# Shaping an antibody against a DUF2795 protein

The target is a DUF2795 domain-containing protein from Pseudomonadota: MNDILNRIKQNHREPSEQLSQAQEILRQSIPDEDKYQQIETLAKQAPSYEREQFGDLLSNLVLRSDSNGG

The starting antibody Fv is: VH: EVQLLESGGRLVQPGGSLTLSCAASGFTYRVYGSSWLRQAPGKGLEWVSGIQVAVDAEYYAASVKGRFTISRDNSKNTLYLQMNSLTADDTAVYYCAKFTFSLRSGGYNFYWGQGTLVTVSS VL: DIQMTQSPSTLSASVGDRVNITCRASQSIENFLAWYQQKPGKAPKFLMYKASYLQTGVPSRFSGSGSGTEFTLTISSLQPDDFATYYCQHLPLVSLTFGQGTKVEIK

The site is largely helical, with a nonpolar patch around Tyr36, Leu58, Val62 and Leu63 and charges at Glu33, Glu40 and Arg64. Target residues carry no prefix, while H: and L: mark the antibody's heavy and light chains, each numbered sequentially. All structures and binding outcomes here are computed, with no affinity measurements behind them.

## Design 1

Problem: What do H:R30K, H:Q52H, H:R104K and L:F32L do together?

Solution: Computed binding holds about level, so the start remains the working design. In CDR-H2, H:His52 adds a hydrogen bond to Ser59 and contact with Leu58. However, H:Lys30 bridges only to Glu40, giving up Glu33, and L:Leu32 loses Arg64. Gains and losses may cancel.

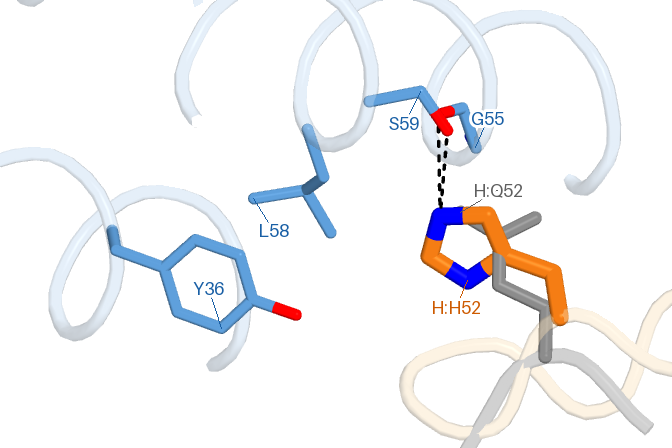
H:Q52H beside Gly55, Leu58 and Ser59, with the old side chain gray, the new orange and target residues blue. The close-ups each come from a single predicted structure, whose polar contacts are dashed; the discussion ignores those that don't recur across predictions.

## Design 2

Problem: What happens when two small residues grow, through H:A54H and H:G107S?

Solution: Computed binding goes down. In CDR-H2, H:His54 keeps alanine's contacts and adds a hydrogen bond to Glu40, while H:Ser107 loses only faint contacts. These changes do not explain the decline.

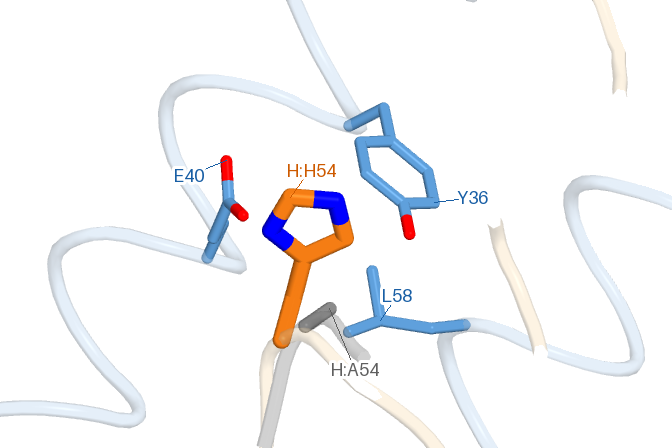
H:A54H near Tyr36, Glu40 and Leu58.

## Design 3

Problem: How about H:G33V in CDR-H1 with L:L93M in CDR-L3?

Solution: The pair is expected to enhance affinity, and both replacements enter the working design. L:Met93 keeps Leu63 and trades Val62 for Ser59, which H:Val33 also grazes. Elsewhere, H:Gln52 gains a hydrogen bond to Tyr36 and H:Tyr59 one to the Glu52 backbone, while H:Tyr32 loses one to Ser59. The benefit may come from the loops settling differently.

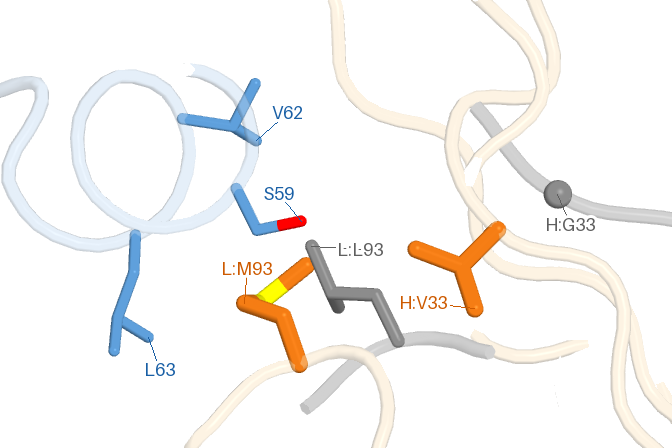
L:L93M and H:G33V with Ser59, Val62 and Leu63.

## Design 4

Problem: What follows from H:D56Y, H:F99L, H:S105V and L:F32W?

Solution: This set is predicted to diminish binding sharply. L:Trp32 meets Leu63 and Arg64 as phenylalanine does, and H:Tyr56 and H:Val105 remain peripheral. In CDR-H3, H:Leu99 loses a light touch on Val62, and elsewhere the H:Gln52 bond to Tyr36 disappears. Perhaps the H:Phe99 ring supports the surrounding loops.

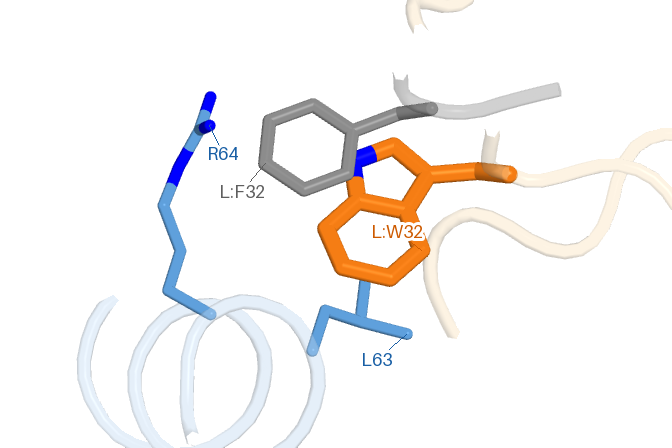
L:F32W beside Leu63 and Arg64.

## Design 5

Problem: Where do H:A57V, H:F101Y, L:P92S and L:M93I take the design?

Solution: They are expected to hurt binding. In CDR-H3, H:Tyr101 adds hydrogen bonds to Ser65 and Ser67 but leaves Asn68, L:Ile93 adds Val62, and H:Tyr59 loses its bond to the Glu52 backbone. The contacts give no clear cause, though new hydrogen bonds must always repay the cost of displacing water.

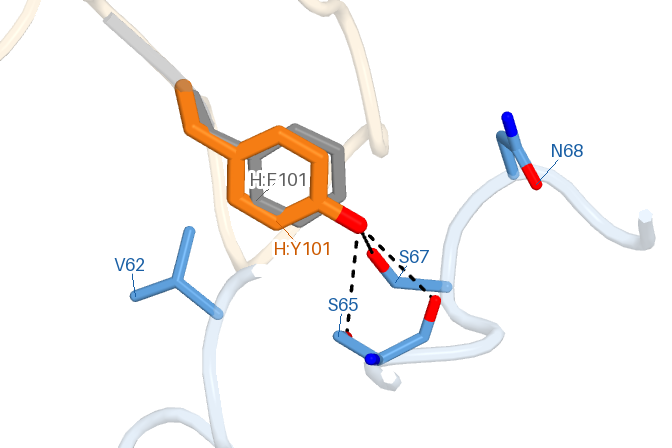
H:F101Y among Val62, Ser65, Ser67 and Asn68.

## Design 6

Problem: What is the effect of H:R30P, H:G107N, L:E30I and L:K50L?

Solution: Computed binding goes down steeply. The salt bridges from H:Arg30 to Glu40 and from L:Glu30 to Arg64 both vanish. In CDR-L2, L:Leu50 lies against Asp66 and Ser67 but cannot reproduce lysine's hydrogen bonds to the Leu63 and Ser65 backbone. Losing these polar partners probably accounts for much of the drop.

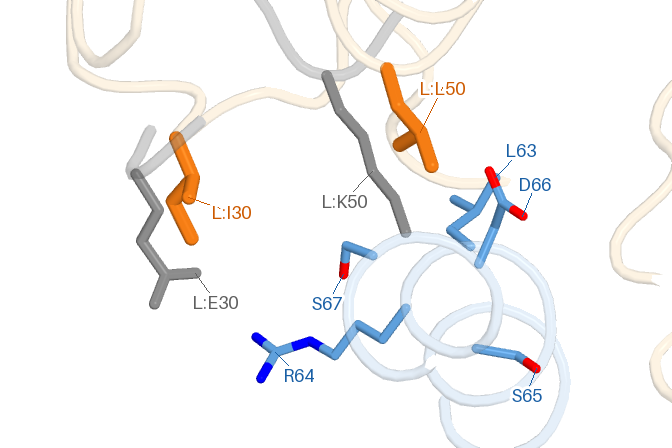
L:K50L and L:E30I along the stretch from Leu63 to Ser67.

## Design 7

Problem: How do H:Y59K, H:F101Y, H:Y108W and L:E30W fare?

Solution: They are expected to reduce affinity greatly. H:Lys59 exchanges tyrosine's hydrogen bonds for salt bridges with Glu52 and Asp56, and H:Trp108 rests on Leu63. In CDR-L1, however, L:Trp30 forfeits the Arg64 bridge. That loss, shared with design 6, is a plausible cause, though it is not isolated.

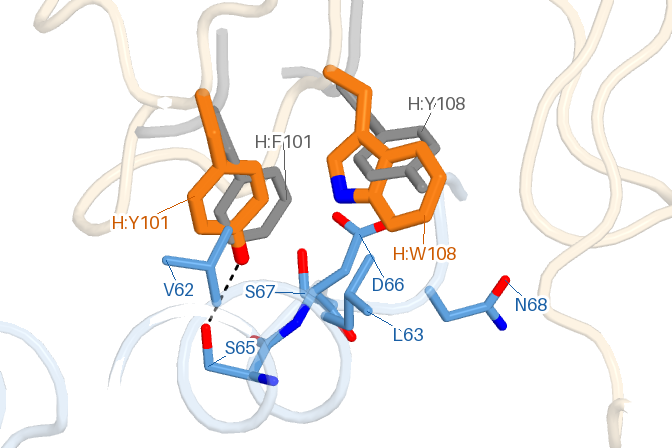
H:F101Y and H:Y108W near Val62, Leu63 and Ser65.

## Design 8

Problem: What comes of H:G106T in CDR-H3 and L:P92I in CDR-L3?

Solution: The pair is predicted to diminish binding severely. H:Thr106 loses glycine's fleeting contacts with Ser67 and Asn68, and L:Ile92 reaches Arg7. Nearby, H:Phe101 leaves Ser65 and L:Met93 leaves Ser59. Glycine and proline strongly influence backbone shape, so the loops may be distorted.

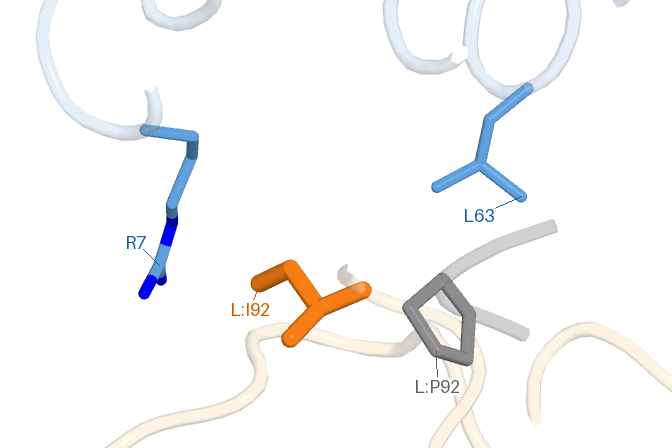
L:P92I with Arg7 and Leu63.

## Design 9

Problem: What should we expect from H:R30Q, H:R104K, H:G106P and L:L91I?

Solution: Computed binding goes down. H:Lys104 preserves arginine's salt bridge with Glu33, and H:Pro106 and L:Ile91 remain marginal contacts. The likeliest cost lies in CDR-H1, where neutral H:Gln30 loses the Glu40 bridge and only brushes Tyr36.

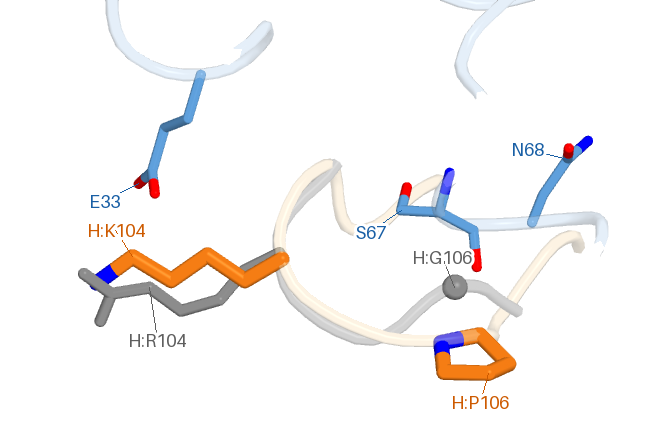
H:R104K and H:G106P with Glu33, Ser67 and Asn68.

## Design 10

Problem: How does the design respond to H:A57S, H:L103R, L:L91M and L:P92Y?

Solution: The combination is expected to hurt binding badly. No reliable bound arrangement emerges, so new contacts cannot be read. In the working design, H:Leu103 of CDR-H3 nestles against Asp32, Glu33, Tyr36 and Val62. A charge may suit this partly nonpolar spot poorly, despite the neighboring acids.

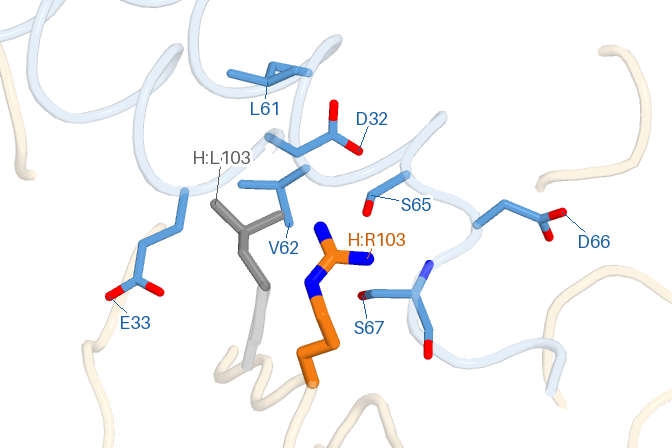
H:L103R laid onto the working design's pose, near Asp32, Glu33, Leu61 and Val62.

## Design 11

Problem: What about H:V55A, H:R104Y, H:G107L and L:K50Y?

Solution: Computed binding goes down a long way, and the antibody's placement is uncertain. Tyrosine cannot keep the salt bridge from H:Arg104 to Glu33, and the L:Lys50 hydrogen bonds and H:Val55 contact with Arg51 are also at risk. Which matters most is unknown.

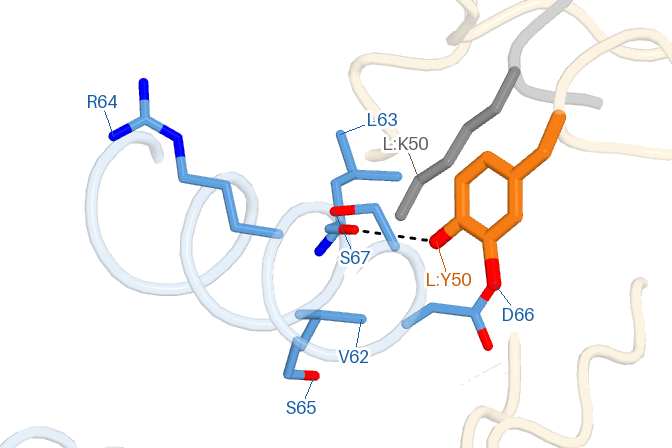
L:K50Y by the stretch from Val62 to Ser67.

## Design 12

Problem: What results from H:R30D, H:D56S, H:L103P and H:G106Y?

Solution: These replacements are expected to reduce affinity markedly. H:Asp30 reverses the charge that pairs with Glu40 and loses contact. H:Pro103 retains only Glu33, losing leucine's other packing and its backbone hydrogen bond to Ser67. New contact from H:Tyr106 to Ser67 and Gly69 apparently cannot compensate.

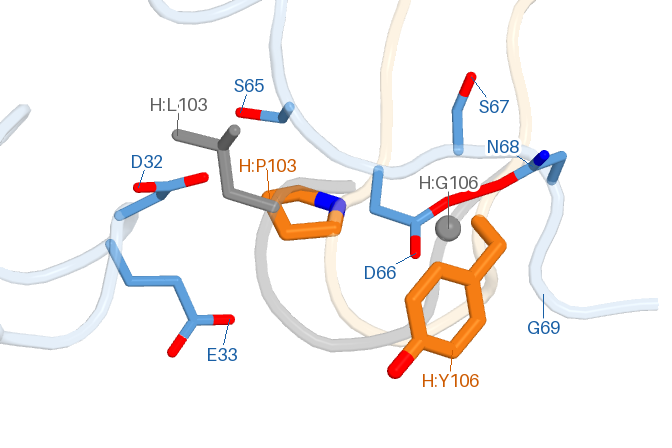
H:L103P and H:G106Y with Asp32, Glu33, Ser67 and Gly69.

## Design 13

Problem: What happens with H:L103K, H:R104Y, H:Y108A and L:F32Y?

Solution: They are predicted to diminish binding drastically, and the modelled complex is too uncertain to interpret. As in design 10, a positive charge replaces H:Leu103, and as in design 11, Glu33 loses its partner H:Arg104. Either could contribute.

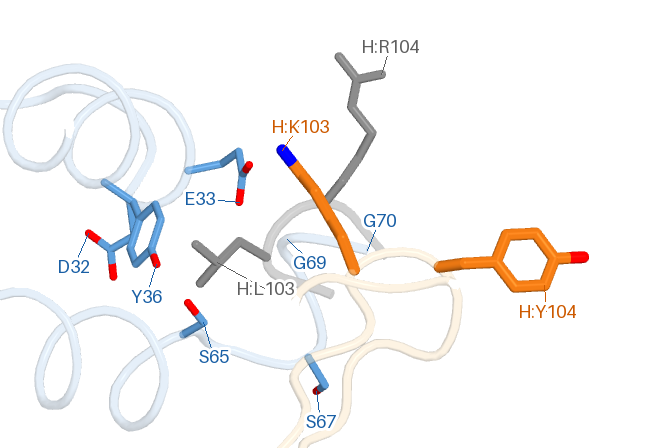
H:L103K and H:R104Y near Asp32, Glu33 and Tyr36.

## Design 14

Problem: How do H:D56E in CDR-H2 and H:F99L in CDR-H3 play out?

Solution: Computed binding goes down sharply. H:Glu56 skims Arg51 just as aspartate does, while H:Leu99 loses touch with Val62. Hydrogen bonds from H:Gln52 to Tyr36 and from H:Tyr59 to the Glu52 backbone also disappear. The echo of design 4 suggests an indirect structural effect, but both designs alter both positions, so neither position can be singled out.

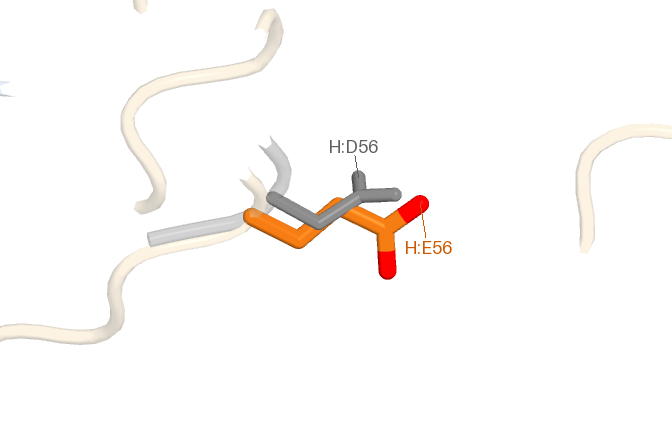
H:D56E, with no target residue close enough to draw.

## Design 15

Problem: Where do H:A54N, H:Y59W, H:L103F and H:G106S lead?

Solution: The set is expected to hurt binding greatly. H:Trp59 still meets Glu52 and Asp56 but lacks tyrosine's hydrogen bonds. H:Asn54 bonds to Glu40 and leaves Tyr36, while H:Phe103 trades Val62 for Ser65. Since H:Val55 and H:Ala57 also lose contacts, a disturbed CDR-H2 may be responsible.

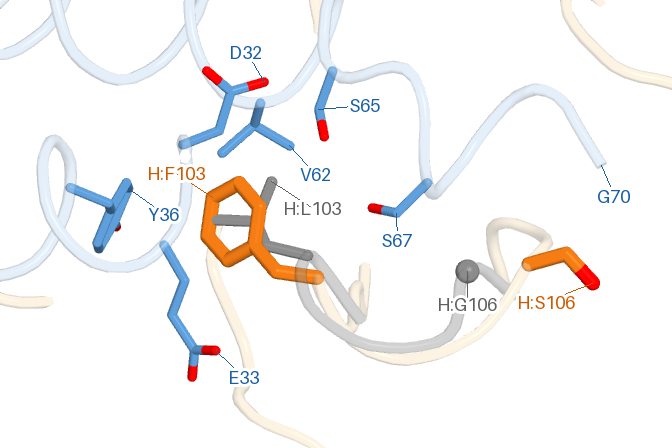
H:L103F and H:G106S with Tyr36, Val62, Ser65 and Ser67.

## Design 16

Problem: What do H:Q52H, H:L103F, H:S105T and L:L91S produce?

Solution: Computed binding goes up, and all four join the working design. H:His52 exchanges glutamine's Tyr36 bond for hydrogen bonds to Ser59 and the Gly55 backbone, with its ring against Leu58. H:Phe103 covers Asp32, Glu33, Tyr36 and Ser65, though the Ser67 bond is lost. H:Thr105 and L:Ser91 make little or no contact. H:Q52H also appears in design 1 and H:L103F in design 15 without a net gain, so the accompanying replacements seem to matter.

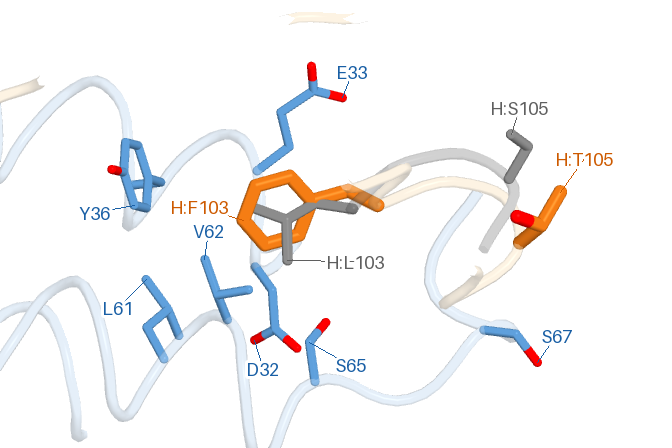
H:L103F and H:S105T with Asp32, Glu33, Tyr36 and Ser65.

## Design 17

Problem: What follows from H:A57V, H:F103W, L:P92N and L:S95I?

Solution: They are predicted to boost binding, and all are kept. H:Trp103 retains phenylalanine's contacts, adds Leu61 and Val62, and restores the backbone hydrogen bond to Ser67. H:Val57 reaches Glu52 as well as Arg51, while L:Asn92 stays peripheral and L:Ile95 has no lasting contact. The broad indole ring plausibly fills the site more fully, although no design tests it alone.

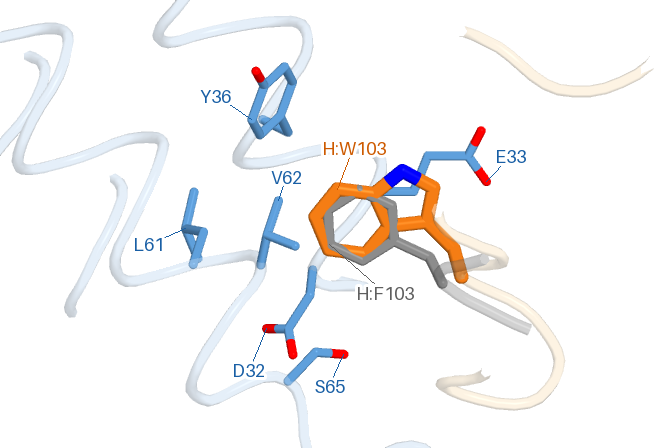
H:F103W among Asp32, Glu33, Tyr36, Leu61, Val62 and Ser65.

## What this target wants

Design 17 is the best overall, with predicted binding far above the start. It carries H:G33V, H:Q52H, H:A57V, H:L103W, H:S105T, L:L91S, L:P92N, L:L93M and L:S95I.

Its sequence is: VH: EVQLLESGGRLVQPGGSLTLSCAASGFTYRVYVSSWLRQAPGKGLEWVSGIHVAVDVEYYAASVKGRFTISRDNSKNTLYLQMNSLTADDTAVYYCAKFTFSWRTGGYNFYWGQGTLVTVSS VL: DIQMTQSPSTLSASVGDRVNITCRASQSIENFLAWYQQKPGKAPKFLMYKASYLQTGVPSRFSGSGSGTEFTLTISSLQPDDFATYYCQHSNMVILTFGQGTKVEIK

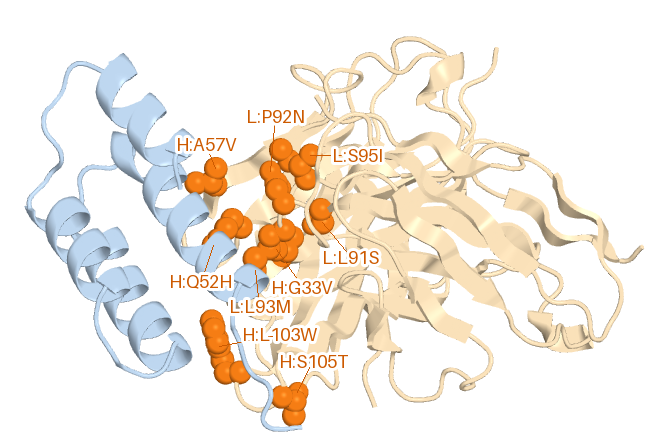
The whole complex, with the target pale blue, the antibody pale orange and side chains that differ from the start as orange spheres.

The predictions favor an aromatic, nonpolar center. H:Trp103 spans Tyr36, Leu61 and Val62, H:Phe99 and H:Phe101 cover Val62, and L:Phe32 and L:Met93 cover Leu63. Beside them, H:His52 supplies hydrogen bonds to Gly55 and Ser59, while compact H:Ala54, H:Val55 and H:Val57 fit against the helices.

At the rim, the predictions favor matched polar partners: a positive side chain like H:Arg30 for Glu40, a negative one like L:Glu30 for Arg64, and a donor like L:Lys50 for the Leu63 backbone.

They disfavor designs that remove those partners, put a positive charge or proline at H:103, replace H:Gly106 or H:Gly107, or change H:Asp56 and H:Phe99 together. Because every design combines replacements, each of these preferences remains an inference.